Changing a minibinder against a winged helix-turn-helix regulator

The surface covered by the binder took in helices, strands and loops of a winged helix-turn-helix transcriptional regulator from Campylobacterales, possibly a single domain of that protein. It offered a mixture of hydrophobic, polar and charged side chains, along with exposed backbone.

The target sequence was: MEKLVQTAKILSDINRVKILGLMQREKELCVCEICDTLKLSQPLVSRHLKQMREADLVETSQSGKWVIYKLKPNNTIDCFLKELQKSIQELPQIISCQKI

The starting minibinder, 66 residues long, was: SSEEELKEKAKAIGSELMKKAEETGDKEYYKKAADIYEKAVDQVKDEDIKIELGANLNFAYSKLKQ

Structure prediction before any mutation:
């Protein structure tokens, strides 16, 4: 029951929902792309990503010195993601980082 | 833990350097911040600490490329 509440709290913030939508659309993101695309500060985005990672909604991988974020498979939020998919094109076009 | 303390120290120093970079427009401060974060990442083993420091490092890198 506590995990459901944690997940619901993550989904209750508009900026975290926008980040989920960007990940659904773009597949892989770094923190700078999220900051630039959503016009959010790095401390805020990093805090959101930490909370989402701790809730098992996102996972990370390493590409050289770059930390890459993507959606972690999670059956608990499948219906939410299906509904979110209907509006992901309303999110801004990605502002990509060069990862070299 | 000592890794948590190293992380917090690196974040404090890096944050001040990045703030100076924004205030002055001098990108050398972003480079100094990146050096601090990179050294800290190399010294820790905890994956969550590496990710947190890595995100700060990646942001500093992105500003150097602009």
């Amino acid at each position: 029951m506590e995990k459901l509440v944690q997940t619901a709290k993550i989904l209750s913030d508009i900026n975290r929902v926008k980040i989920l939508g960007l990940m659904q659309r773009e597949k892989e993101l770094c923190v700078c792309e999220i900051c630039d695309t959503l016009k959010l500060s790095q401390p805020l985005v990093s805090r959101h990503l930490k909370q989402m990672r701790e809730a098992d909604l996102v996972e990370t991988s390493q590409s050289g010195k770059w930390v890459i974020y993507k959606l972690k498979p999670n059956n608990t939020i499948d219906c939410f993601l299906k509904e979110l998919q209907k509006s992901i094109q309303e999110l801004p076009q990605i502002i990509s980082c060069q990862k070299i | 833990s000592s890794e948590e303390e190293l992380k917090e120290k690196a974040k404090a120093i890096g944050s001040e350097l990045m703030k100076k970079a924004e205030e002055t427009g001098d990108k050398e401060y972003y480079k100094k911040a990146a050096d601090i974060y990179e050294k800290a990442v190399d010294q820790v083993k905890d994956e969550d600490i590496k990710i947190e420091l890595g995100a700060n490092l990646n942001f500093a890198y992105s500003k150097l490329k602009q």

The binder met this surface mainly with its third helix. Every structure and outcome described here was computed, and no affinity was measured. At each step a script made a change to the reference, meaning the best design so far, and the result was compared with that reference.

The first step was F59L, in the third helix, where the binder's Phe59 rested against the target's Cys35 and Gln42. The design ranked lower. It could not be placed on the target with confidence, so there were no reliable contacts to explain the loss.

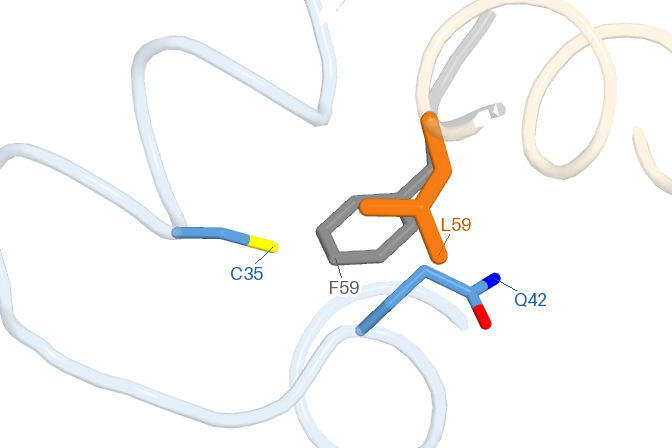
F59L beside the target's Cys35 and Gln42, with the old side chain in gray, the new one in orange and target residues in blue. Only one of the repeated predictions is pictured each time, with dashes for its possible hydrogen bonds; some don't hold up in repeat predictions, and the text doesn't count them.

Next came S62P, a turn further along, where the binder's Ser62 touched the target's Cys32. Computed binding went down, and again no dependable arrangement of the complex emerged. Proline lacks the backbone amide hydrogen that a helix needs, so it may have distorted the binding helix.

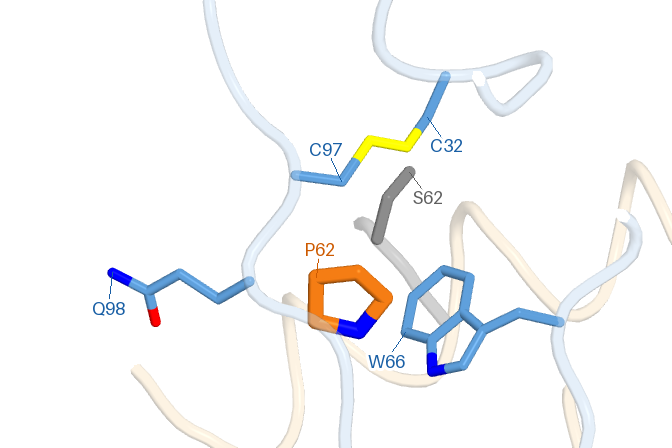
S62P with the target's Cys32, Trp66, Cys97 and Gln98.

Q66R altered the binder's terminal residue, a glutamine that only grazed the target's Asp36. The ranking was essentially unchanged. Arginine formed a salt bridge with Asp36 and a hydrogen bond to the target's Ser96 backbone, but such bonds at a mobile, exposed chain end may be worth little.

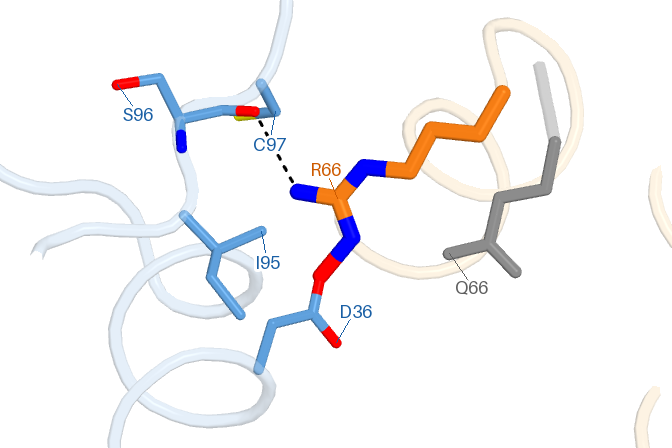
Q66R with the target's Asp36, Ile95, Ser96 and Cys97.

The following step, K65N, replaced the binder's Lys65, which hydrogen-bonded to the backbone of the target's Gln98 and Ile100. This design ranked higher and became the reference. Asparagine kept the bond to Gln98 and lay against Ile100. A short amide may have suited this loop because it had less flexibility to give up than lysine.

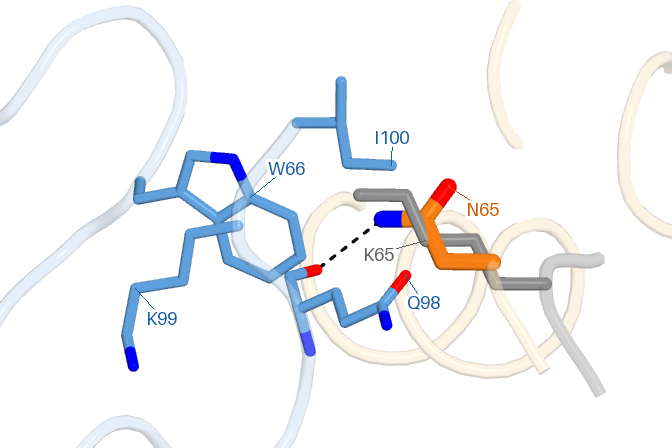
K65N with the target's Trp66, Gln98, Lys99 and Ile100.

F59G removed the binder's phenyl ring, which now lay against the target's Cys32, Cys35 and Gln42. The modelled interface deteriorated. Glycine scarcely reached Gln42, and the salt bridge from the binder's Glu52 to the target's Lys50 disappeared. Having no side chain probably cost both packing and helix stability.

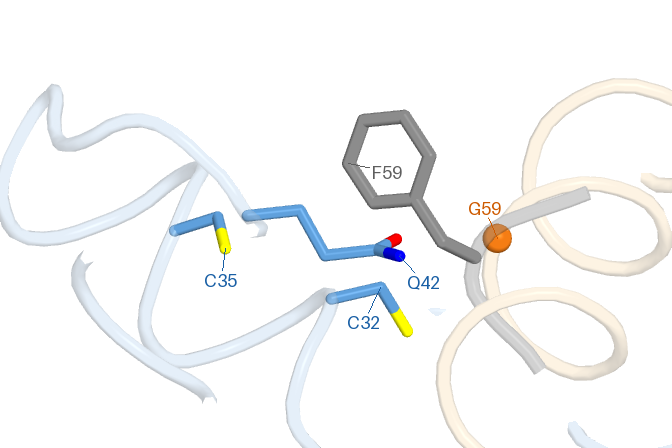
F59G with the target's Cys32, Cys35 and Gln42.

With S62D, a negative charge replaced the binder's serine next to the target's Cys32. The result was expected to be a weaker binder. Aspartate touched Cys32 and Cys97 but sat near the target's Asp36, where repulsion was a plausible penalty. The binder's Asp48 also came close to the target's Glu54, and the salt bridge to the target's Lys50 was lost.

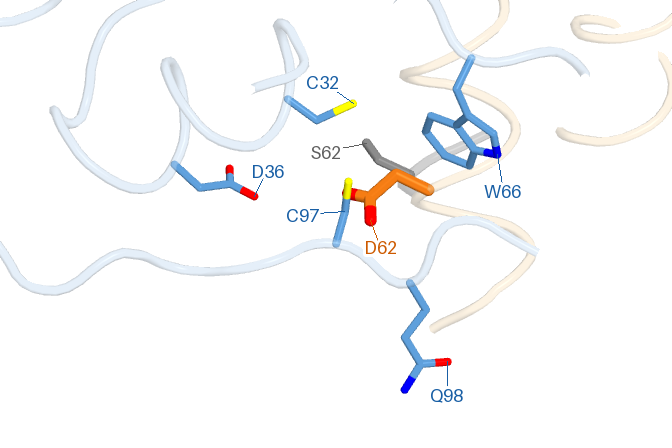
S62D with the target's Cys32, Asp36, Trp66 and Cys97.

Then came A55D, midway along the third helix, where the binder's Ala55 touched the target's Val31. Computed binding went up by a large margin, and this became the reference, with Asn65 carried along. Aspartate retained the Val31 contact, leaned on the target's Tyr69, and hydrogen-bonded to both Tyr69 and the target's Ser46. It seemed to supply partners for hydroxyl groups that a methyl side chain could not satisfy.

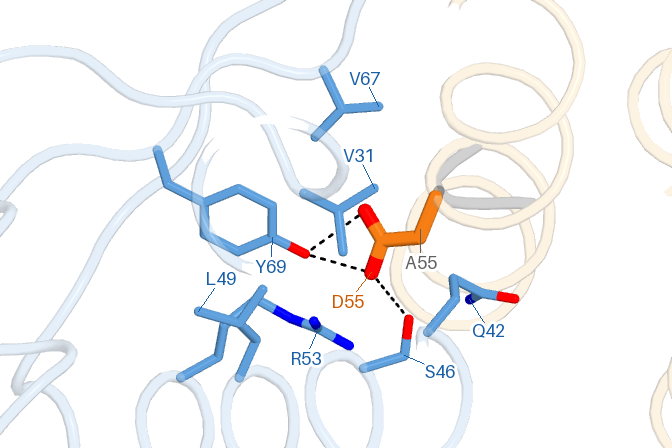
A55D with the target's Val31, Ser46, Arg53 and Tyr69.

I51T put a smaller, more polar residue in place of the binder's Ile51, which nestled against the target's Arg53 and Thr60. The design ranked far lower. Threonine kept Arg53 but lost Thr60, and the binder's Asp55 lost its hydrogen bond to the target's Ser46. Isoleucine's hydrophobic bulk probably both filled this spot and steadied the polar contacts a turn away.

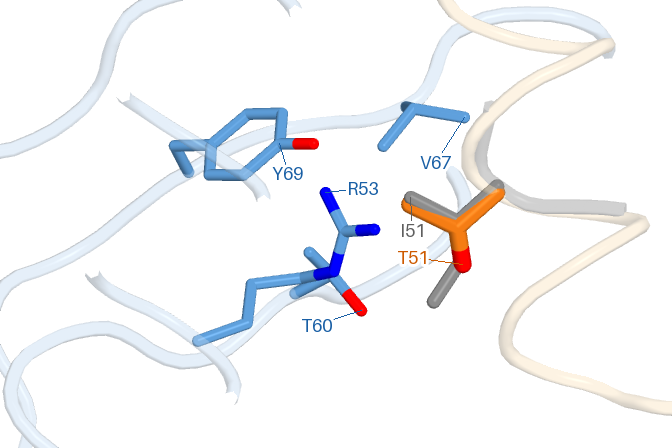
I51T with the target's Arg53, Thr60, Val67 and Tyr69.

In Y61M, the residue replaced was the binder's Tyr61, which lay on the target's Lys65 and Trp66. The modelled interface improved, and Met61 joined Asn65 and Asp55 in the reference. Methionine touched the same partners, so the contacts alone did not explain the gain. Its flexible, nonpolar chain may have fitted more closely than a rigid ring.

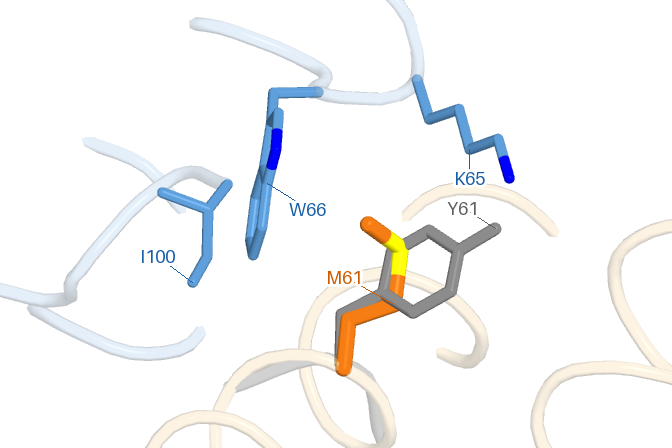
Y61M with the target's Lys65, Trp66 and Ile100.

D55N took the charge off the binder's Asp55, which touched the target's Val31 and hydrogen-bonded to its Ser46 and Tyr69. Computed binding held about level, and the reference kept aspartate. Asparagine preserved those hydrogen bonds, while the binder's Asp48 gained a salt bridge to the target's Arg53. This suggested that hydrogen bonding mattered more at position 55 than charge.

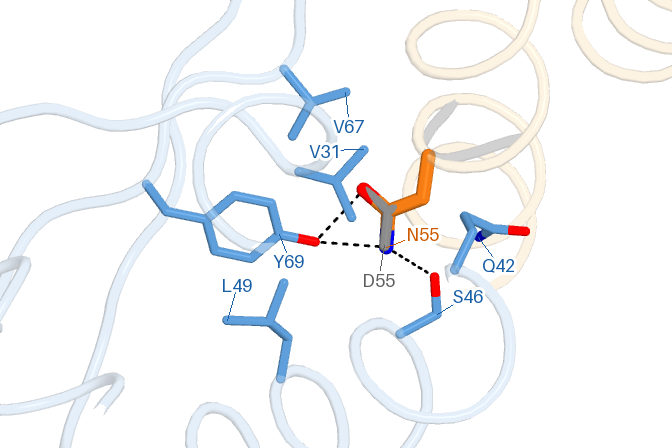
D55N with the target's Val31, Ser46 and Tyr69.

F59V returned to the binder's phenylalanine over the target's Cys32, Cys35 and Gln42. The two designs ranked about equally. Valine kept Cys32 and Gln42 while giving up Cys35, and the salt bridge from the binder's Asp48 to the target's Arg53 appeared again. A ring was evidently dispensable in this reference; the earlier leucine result had come from a different background and remained unexplained.

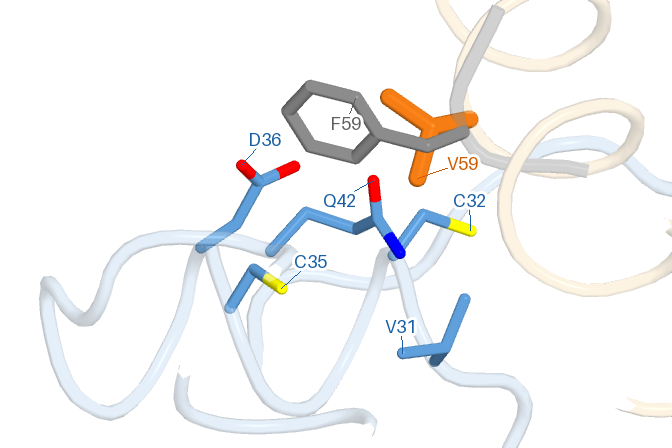
F59V with the target's Cys32, Cys35 and Gln42.

The step after that was E38Y, in the second helix, where the binder's Glu38 lay against the target's Lys65 and formed a salt bridge with it. The score separated the designs very little. Tyrosine still touched the lysine, so either the salt bridge contributed little or the ring's packing made up for it.

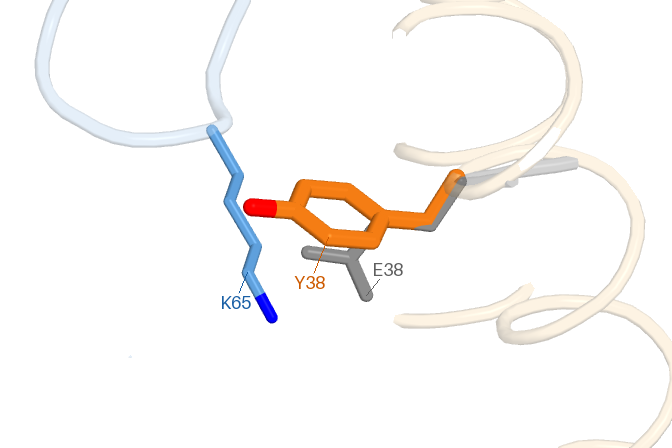
E38Y with the target's Lys65.

F59Y added a hydroxyl to the binder's ring beside the target's Cys32, Cys35 and Gln42. The modelled interface neither improved nor deteriorated appreciably. Tyrosine kept the same neighbours, and its hydroxyl apparently found room without finding a useful partner.

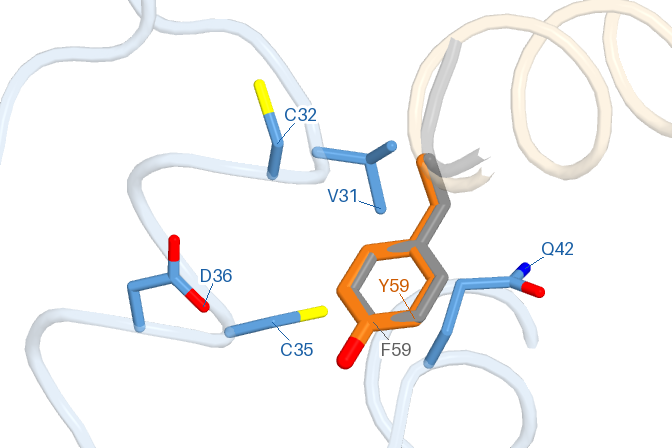
F59Y with the target's Cys32, Cys35 and Gln42.

S62F put a ring in place of the binder's Ser62, which in this reference touched the target's Cys32 and Cys97. The design was inferior by the score. Phenylalanine kept those contacts and reached the target's Asp36, but the binder's Asn65 lost its hold on the target's Gln98 and Ile100. The extra bulk probably pushed the end of the helix away from that loop.

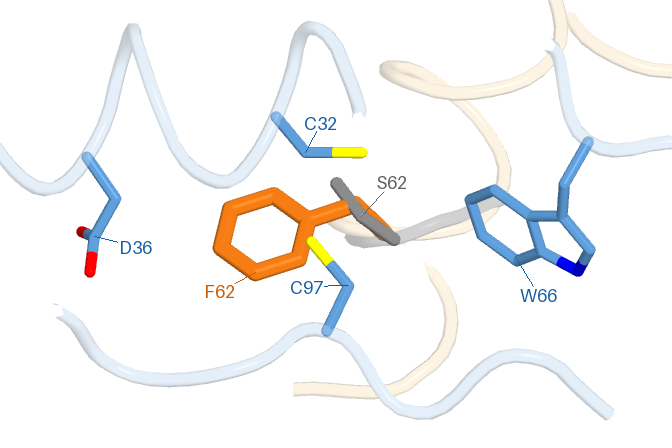
S62F with the target's Cys32, Asp36, Trp66 and Cys97.

L57W enlarged the binder's Leu57, a third-helix residue that just brushed the target's Lys65. Computed binding went down. Tryptophan settled against the target's Lys65 and Trp66, but the binder's Asn58 lost its hydrogen bond to that lysine's backbone, and the binder's Met61 lost contact with the same residue. The indole seemed to win its place by displacing more useful interactions.

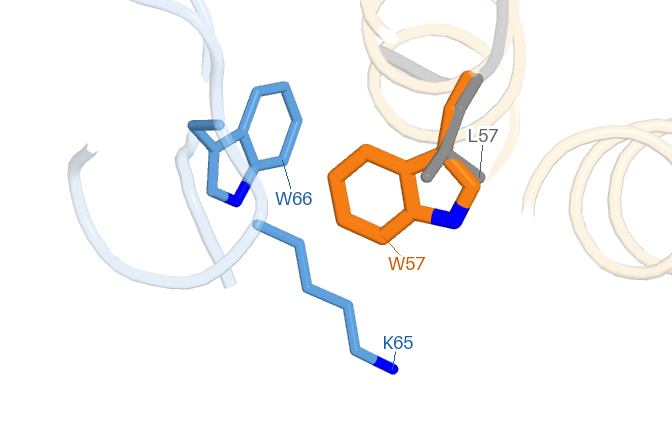
L57W with the target's Lys65 and Trp66.

L17Y changed the binder's Leu17, in the first helix, which had no persistent contact with the target. The ranking stayed much the same. Tyrosine made no lasting contact either, as might be expected so far from the interface.

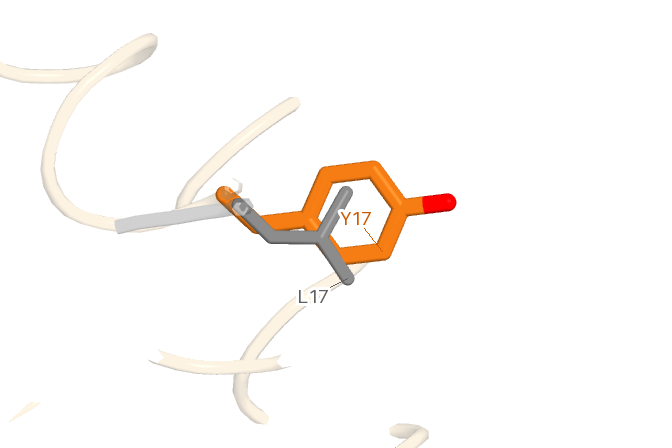
L17Y, with no target residue near enough to be drawn.

F59Q exchanged the binder's ring on the target's Cys32, Cys35 and Gln42 for a polar amide. The design was expected to bind about as well as the reference. Glutamine touched only Gln42, which suggested that covering the cysteines from this position was not essential in this background.

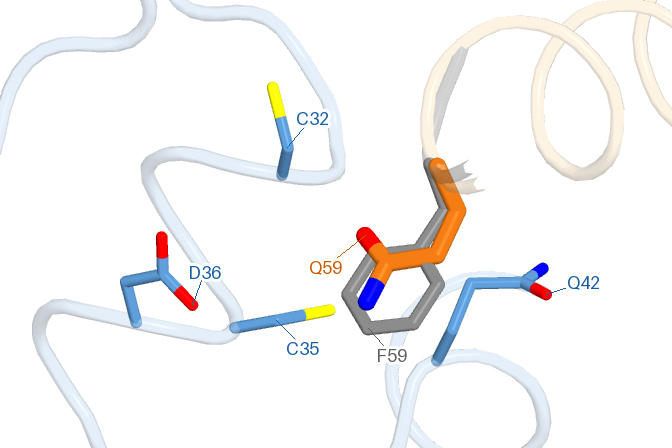
F59Q with the target's Cys32, Cys35, Asp36 and Gln42.

The best design overall carried K65N, A55D and Y61M. It ranked far higher than the start, and its interface was predicted with confidence.

Its sequence was: SSEEELKEKAKAIGSELMKKAEETGDKEYYKKAADIYEKAVDQVKDEDIKIELGDNLNFAMSKLNQ

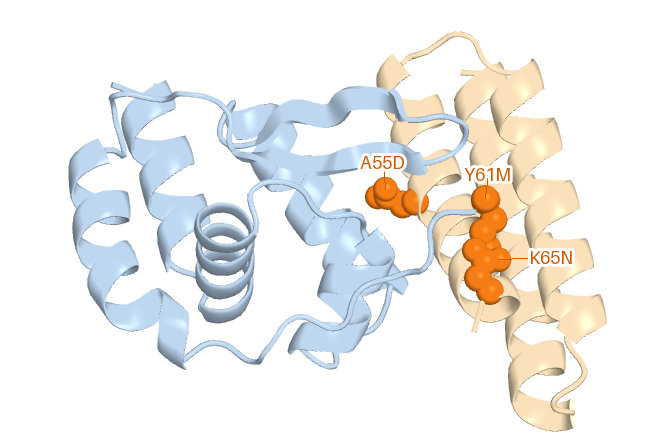
The whole final complex, with the target in pale blue, the binder in pale orange and the side chains that differ from the start as orange spheres.

Taken together, the predictions favored a binder anchored by its third helix. At binder position 51 they favored the hydrophobic bulk of isoleucine against the target's Arg53 and Thr60. At 55 they favored a short hydrogen-bonding side chain, aspartate or asparagine, facing the target's Ser46 and Tyr69. Methionine suited position 61 over the target's Lys65 and Trp66, a small neutral serine suited 62 beside its Cys32 and Cys97, and asparagine suited 65 against its Gln98 and Ile100. The final model also held bonds from the binder's Glu52, Asn56 and Asn58 to the target's Lys50, Gln42 and backbone respectively, although those binder positions were never varied.

Binder position 59 was more permissive, accepting valine, tyrosine or glutamine in the final background, though leucine and glycine ranked lower in earlier ones. The changes tried at 17, 38 and 66 made little difference. What the predictions disfavored was a smaller, polar residue at 51, proline, negative charge or a bulky ring at 62, and tryptophan at 57, where added contacts came at the expense of those the helix already made.